Side-chain replacements in a nanobody directed at TusB

A glutamate near the C-terminus of the sulfurtransferase complex subunit TusB, from a Candidatus Manganitrophaceae bacterium, lay amid a cluster of the starting nanobody's side chains. All structures and effects on binding described here were computed, and none was measured.

Target sequence: MNKKKTLHILKNKKDQTPLDFIKQIEGAQKIAIILIQNAVLMDLSVLKTQPLVLAEDPCVNIKTSHQKISYEEMLAMIFEYDAVVSW

Starting nanobody: QVQLQESGGGLVQAGGSLRLSCAASGRNVRGRVFGWFRQAPGKEREFVAAIRWSSGSTKYVDSVKGRFTISRDNSKNTVYLEMNSLKPEDTAVYYCGAGFPGASGDNFEDYVDYWGQGTQVTVSS

Numbering was sequential along each chain, without an antibody scheme. The glutamate, Glu80, belonged to a target helix that also presented Glu73, Ala76, Met77 and Phe79. Each candidate was built on, and compared with, the working design, initially the starting nanobody. Replaced residues are always the binder's.

The first candidate had phenylalanine in place of Arg27, isoleucine in place of Arg30, lysine in place of Arg52 and arginine in place of Asp113. On the target, Arg27 had rested on Phe79, Arg30 had grazed Glu72, Arg52 had bonded to Glu73 and the Lys68 backbone, and Asp113 had paired with Lys5. Predicted binding was impaired. No reliable pose emerged, possibly in part because Arg113 would repel Lys5.

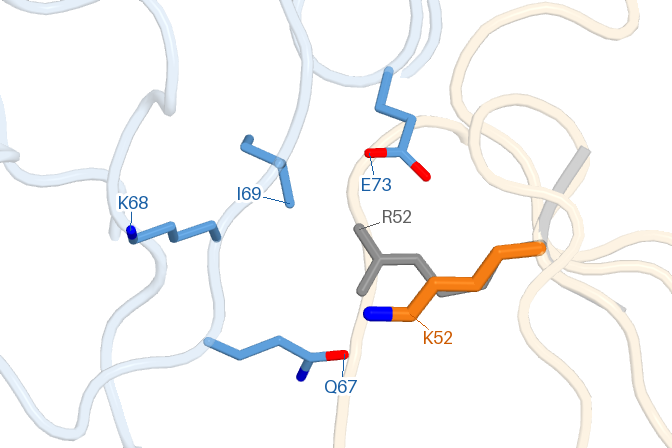
Lysine (orange) in place of Arg52 (gray), overlaid on the earlier pose, with target Gln67, Lys68, Ile69 and Glu73 (blue). The close-ups each come from a single predicted structure, whose polar contacts are dashed; the text follows the consensus of the predictions, so the two can differ.

Another candidate carried alanine in place of Gly31, isoleucine in place of Gly99 and proline in place of Ala103. Gly31 had skirted the target helix, Gly99 had no steady partner, and Ala103 had made a backbone hydrogen bond with target Gln50. This sequence was predicted to bind more loosely. Its placement was uncertain, and all three replacements could have restricted loop conformation.

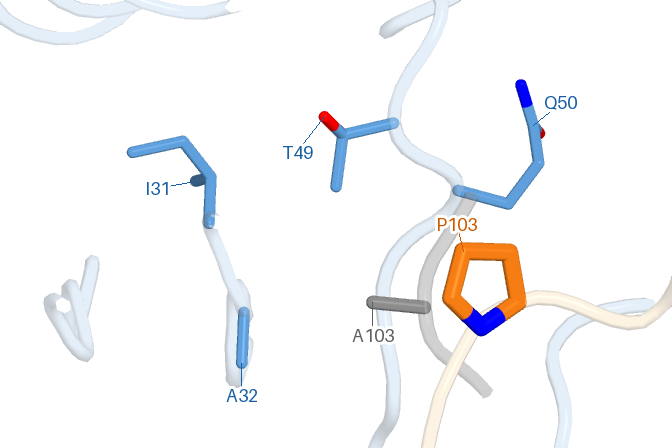
Proline in place of Ala103, overlaid on the earlier pose, near target Thr49 and Gln50.

Phenylalanine in place of Arg52, the partner of target Glu73, was combined with lysine in place of Ala103, beside target Gln50. The variant was expected to lose much affinity. It had no dependable pose, and phenylalanine could supply neither arginine's charge nor its hydrogen bonds.

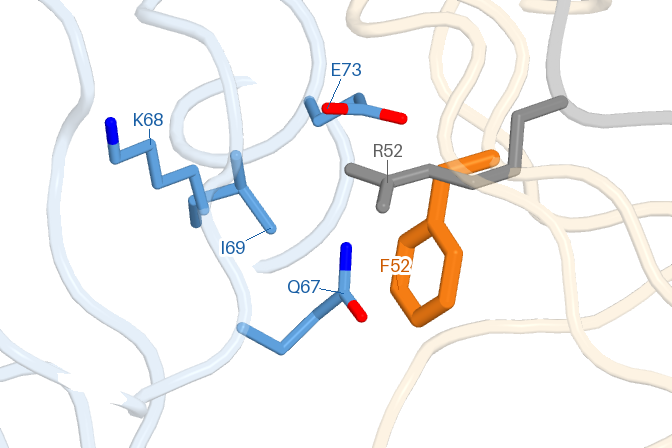
Phenylalanine in place of Arg52, with target Lys68 and Glu73.

In CDR3, leucine in place of Phe100 accompanied proline in place of Gly102. Phe100 had covered target Ala76, Met77 and Glu80, while Gly102 had brushed Gln67. The modelled binder held on about as tightly as the working design and was not retained. Leu100 covered the same patch plus Tyr81, suggesting that an aromatic ring was unnecessary.

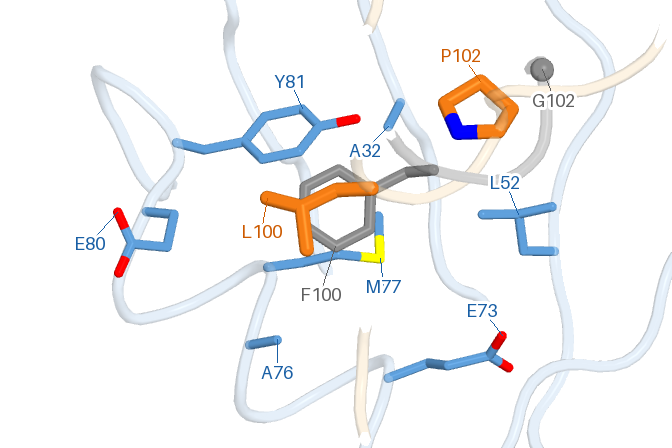
Leucine in place of Phe100 and proline in place of Gly102, with target Leu52, Ala76, Met77, Glu80 and Tyr81.

The same two replacements were then joined by asparagine in place of Tyr111, which had lacked a steady contact. Predicted binding improved, and this became the working design. Asn111 hydrogen-bonded to target Lys30, and the Pro102 backbone to Gln67. Comparison with the preceding candidate attributed the gain to Asn111 in this background, plausibly through its amide accepting a bond from the lysine.

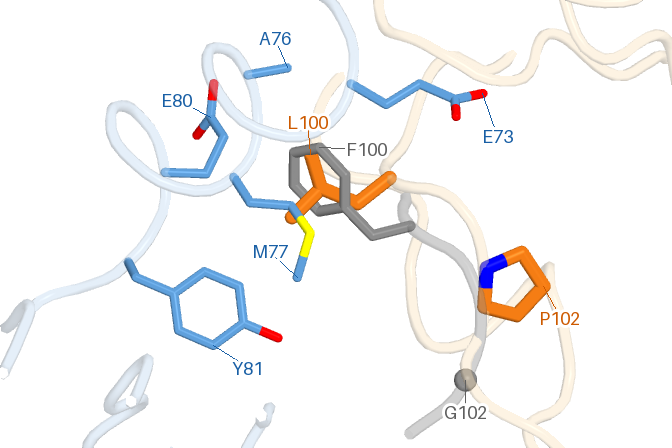
Leucine in place of Phe100 and proline in place of Gly102, beside target Glu73, Ala76, Met77, Glu80 and Tyr81.

The next candidate had serine in place of Arg30, isoleucine in place of Ser54, valine in place of Leu100 and asparagine in place of Tyr114. Arg30 had grazed target Glu72, Leu100 had covered the Met77 patch, and Ser54 and Tyr114 had hydrogen-bonded to Glu73 and Glu80, respectively. Its computed binding was looser. Both hydrogen bonds disappeared, as did the bonds to target Lys5 and Lys30, and the shorter valine missed Tyr81; any of these losses could have contributed.

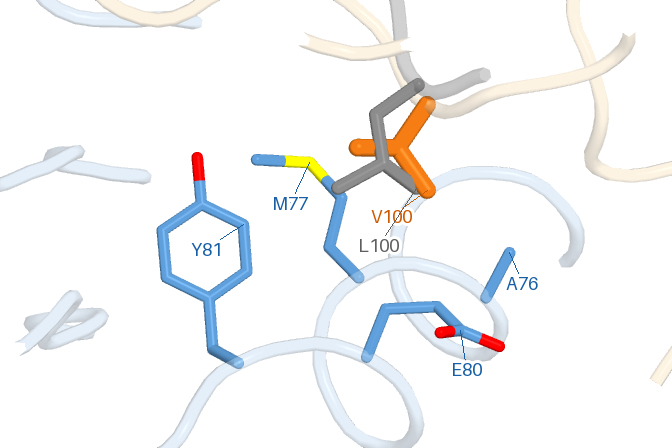
Valine in place of Leu100, with target Ala76, Met77, Glu80 and Tyr81.

Glycine in place of Asn28 and alanine in place of Gly31 were combined with serine in place of Pro102 and glycine in place of Ala103. Asn28 had lain against target Ala76 and Phe79, Gly31 near the helix, and the other two at Gln67. The variant was predicted to lose affinity. Ala31 met target Glu72 and Glu73, but CDR1 lost its packing on Ala76 and Phe79, suggesting poorer seating on the helix.

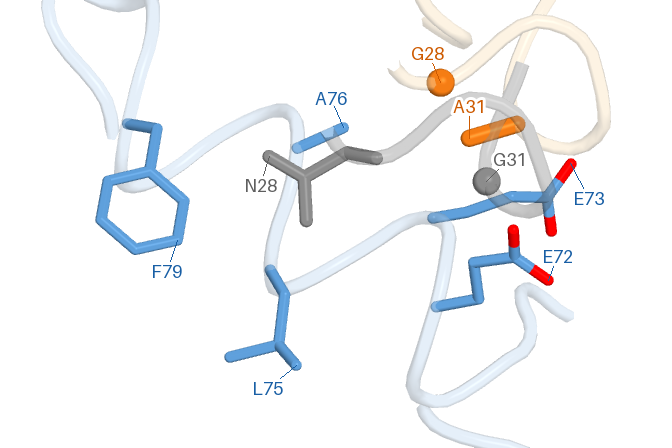
Alanine in place of Gly31 and glycine in place of Asn28, with target Glu72, Glu73, Ala76 and Phe79.

A further candidate placed tyrosines at Arg27 and Arg30, beside target Phe79 and Glu72. It also had tryptophan in place of Ser54, which had bonded to Glu73, and alanine in place of Ser104, which had skimmed Gln50 and Gln67. The modelled hold was far looser than the working design's. No pose was credible, perhaps because the added rings crowded the helix.

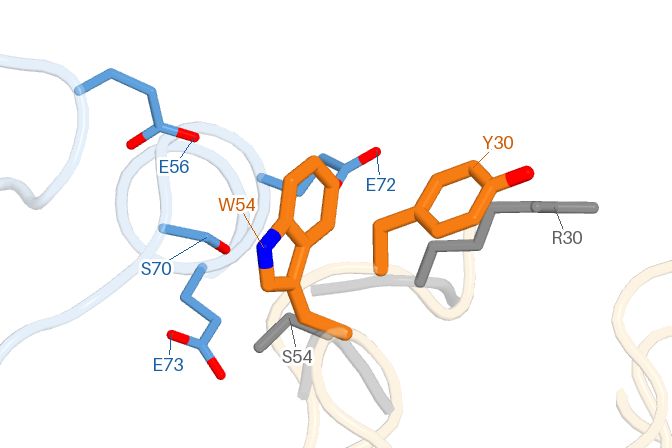
Tryptophan in place of Ser54 and tyrosine in place of Arg30, overlaid on the earlier pose, with target Ser70, Glu72 and Glu73.

Alanine in place of Gly31 returned with tyrosine in place of Arg32, phenylalanine in place of Leu100 and tyrosine in place of Asp106. The first three had faced the target helix, Arg32 forming a salt bridge with Glu80, whereas Asp106 had no regular partner. Predicted binding was severely impaired. Without a trustworthy pose, the cause could not be located.

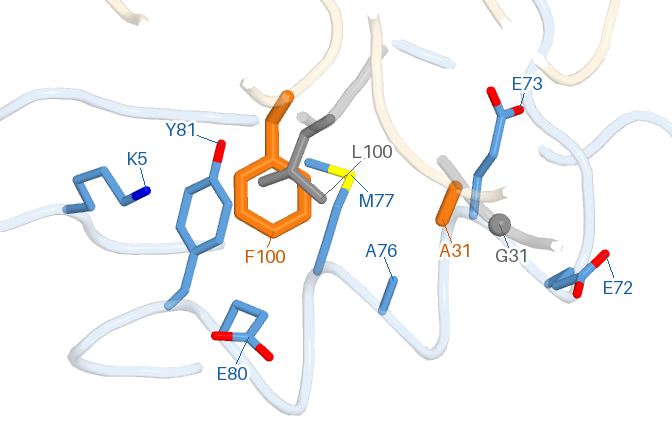
Phenylalanine in place of Leu100 and alanine in place of Gly31, with target Glu73, Ala76, Met77 and Glu80.

Phenylalanine in place of Asn28, over target Ala76 and Phe79, was paired with asparagine in place of Ser54, the donor to Glu73. Computed binding was essentially unchanged, and the working design stood. Phe28 also reached target Leu75, while Asn54 lay against Ser70 and Glu73 without the hydrogen bond. A gain and a loss may have cancelled.

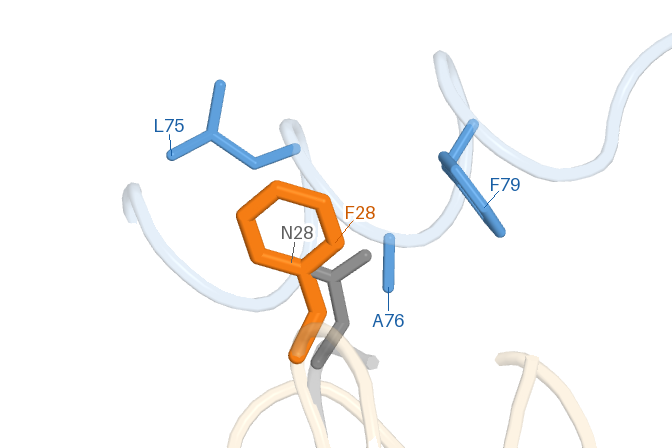
Phenylalanine in place of Asn28, with target Leu75, Ala76 and Phe79.

Tryptophan in place of Arg27, which had leaned on target Phe79, came with methionine in place of Arg32, which had engaged Ala76 and Glu80. The variant was expected to lose affinity. Trp27 gained no new partner, and Met32 touched Glu80 without the salt bridge or the Ala76 contact, losses that apparently went uncompensated.

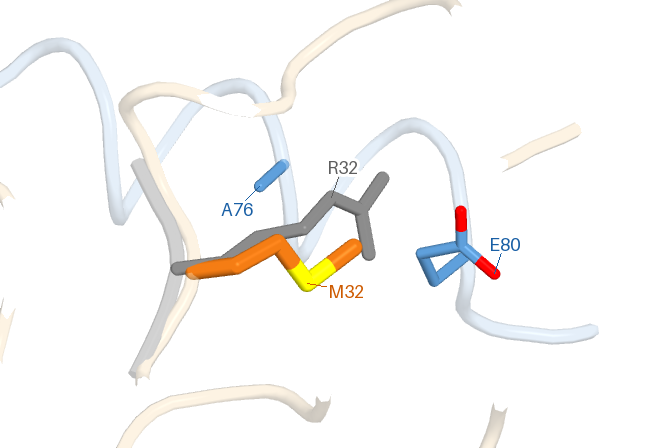
Methionine in place of Arg32, with target Ala76 and Glu80.

Aspartate in place of Ser55 and tyrosine in place of Asp106 altered two positions without steady target contacts. The modelled binder held on more tightly and became the working design. Neither new residue engaged the target, so the contacts offered no direct explanation. New packing of Asn28, Ser54 and Ser104 on target Leu75, Glu73 and Thr49, respectively, hinted at an indirect effect.

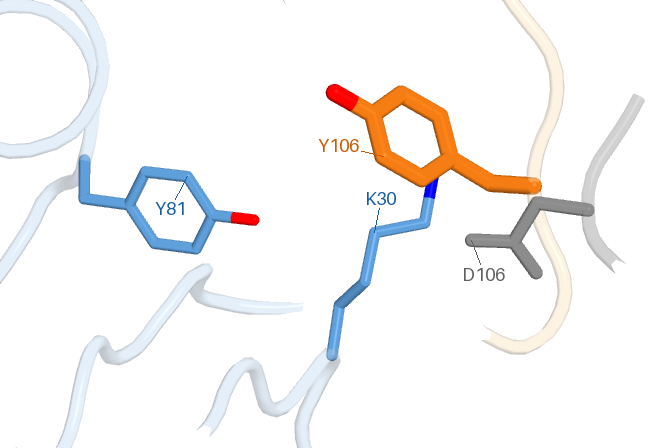
Tyrosine in place of Asp106, with target Lys30 and Tyr81.

Aspartates in place of Gly31 and Ser104 were combined with phenylalanine in place of Tyr114. Gly31 had bordered target Glu72 and Glu73, while Ser104 and Tyr114 had hydrogen-bonded to the Gln50 backbone and Glu80. Predicted binding was greatly impaired. No pose was secure; Asp31 would have brought negative charge to an acidic surface, and Phe114 lacked the bonding hydroxyl.

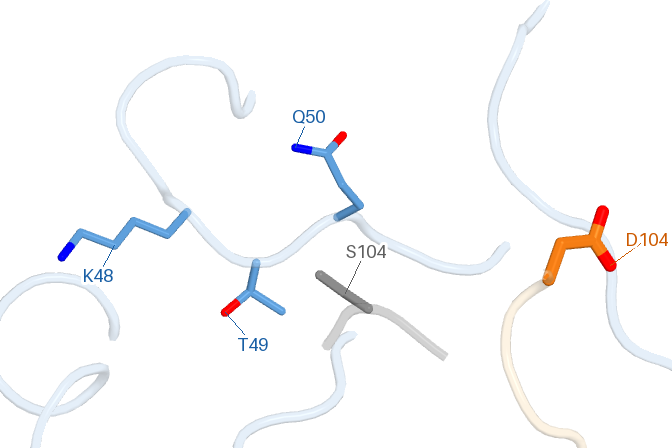
Aspartate in place of Ser104, overlaid on the earlier pose, with target Lys48, Thr49 and Gln50.

Phenylalanine in place of Ala103, which had grazed target Leu52 and Gln67, accompanied threonine in place of Ser104, which had engaged Thr49 and Gln50. This sequence was predicted to bind far more loosely. Phe103 took over the backbone bond to Gln67 from Pro102, but Thr104 made no lasting contact, so the loop may have lost an anchor.

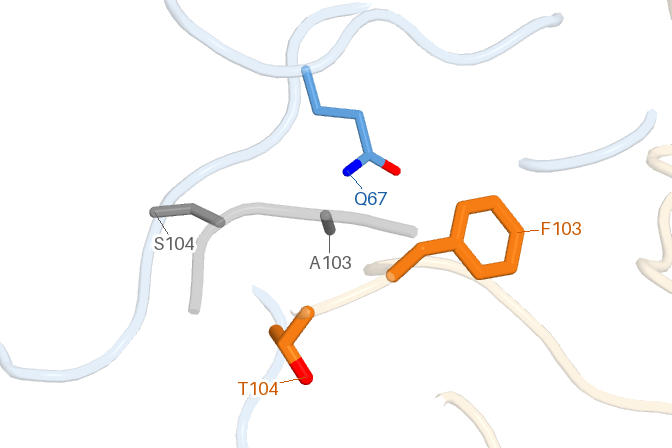
Threonine in place of Ser104 and phenylalanine in place of Ala103, with the earlier binder overlaid on the new pose, near target Gln67.

Alanine in place of Gly31 and phenylalanine in place of Leu100, both facing the target helix, were tested again. With them came valine in place of Pro102, which had bonded to target Gln67, and alanine in place of the unengaged Glu109. The variant was expected to lose much affinity. Phe100 kept leucine's partners, but the Gln67 bond vanished and CDR1 lost contacts with Leu75, Ala76 and Phe79. Ala31 may have displaced that loop, although it was never tested alone.

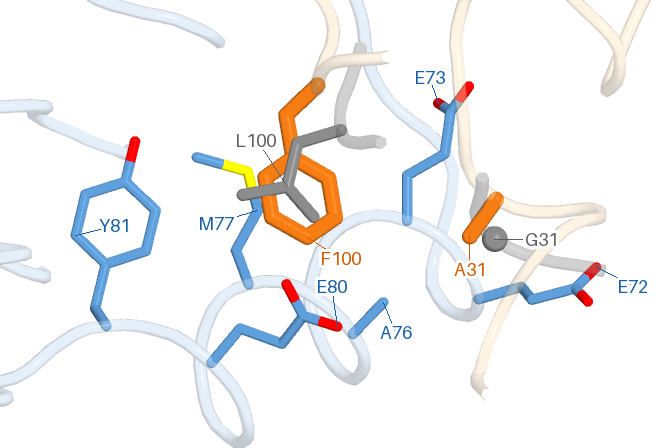
Phenylalanine in place of Leu100 and alanine in place of Gly31, with target Glu73, Ala76, Met77 and Tyr81.

Phenylalanines in place of Arg32 and Ala103 were combined with tyrosine in place of Phe34 and glutamine in place of Gly99. Arg32 had engaged target Ala76 and Glu80, Ala103 had brushed Leu52 and Gln67, and the others had no steady partners. The modelled binder held on more tightly and became the working design. Phe32 kept the Ala76 contact, Phe103 packed on Gln67 and Glu73 and bonded to Gln67 through its backbone, and Tyr34 and Gln99 remained unengaged. Binder Pro101 gained Ile69 and Met77, and the Gln1 backbone bonded to Glu80. These additions perhaps outweighed the lost salt bridge, but no single replacement could be credited.

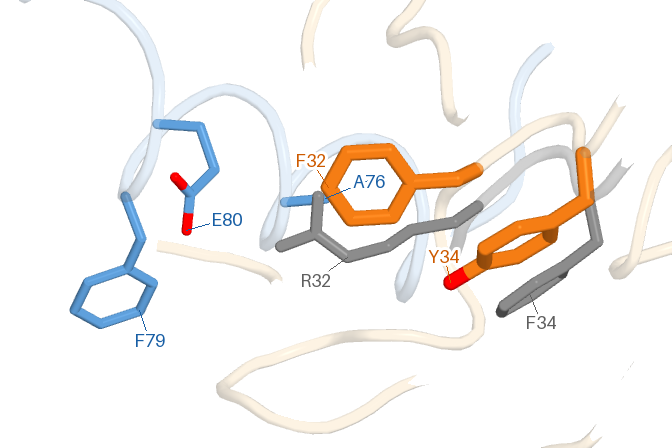
Phenylalanine in place of Arg32 and tyrosine in place of Phe34, with target Ala76, Phe79 and Glu80.

Asparagine in place of Arg52, tryptophan in place of Pro102 and tyrosine in place of Asp113 changed residues that had engaged target Glu73 and Lys68, Leu52, and Lys5, respectively. Predicted binding was severely impaired. No convincing pose remained, consistent with removing the charges of both salt bridges and adding bulk to the loop.

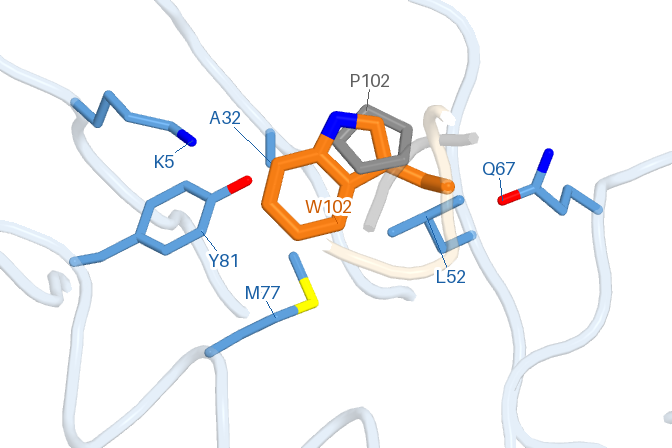
Tryptophan in place of Pro102, overlaid on the earlier pose, with target Ala32, Leu52, Gln67 and Tyr81.

The best design therefore carried Phe32, Tyr34, Asp55, Gln99, Leu100, Pro102, Phe103, Tyr106 and Asn111. It had a confidently modelled interface and was predicted to bind far better than the starting nanobody.

Final sequence: QVQLQESGGGLVQAGGSLRLSCAASGRNVRGFVYGWFRQAPGKEREFVAAIRWSDGSTKYVDSVKGRFTISRDNSKNTVYLEMNSLKPEDTAVYYCGAQLPPFSGYNFEDNVDYWGQGTQVTVSS

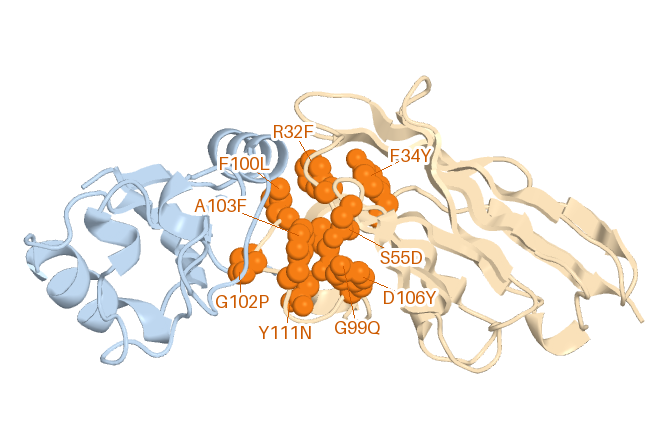
The final complex, with the target pale blue, the binder pale orange and side chains differing from the start as orange spheres.

Overall, the predictions favored nonpolar packing along the target helix, flanked by matched polar groups. Binder Leu100 and Pro101 covered the surface around target Met77 and Tyr81, Pro102 met Leu52, and Phe103 met Gln67 and Glu73, while Arg27, Asn28 and Phe32 lay over Leu75, Ala76 and Phe79. The favored polar residues were arginine at 52 and serine at 54 for target Glu73, aspartate at 113 for Lys5, and tyrosine at 114 for Glu80. Asparagine at 111 helped when introduced, although its bond to target Lys30 was not among the final contacts. The salt bridge from position 32 was dispensable in one combination. The predictions argued against replacing Gly31, Arg52, Ser104, Asp113 or Tyr114: every candidate that did so fared worse, though always with other replacements present.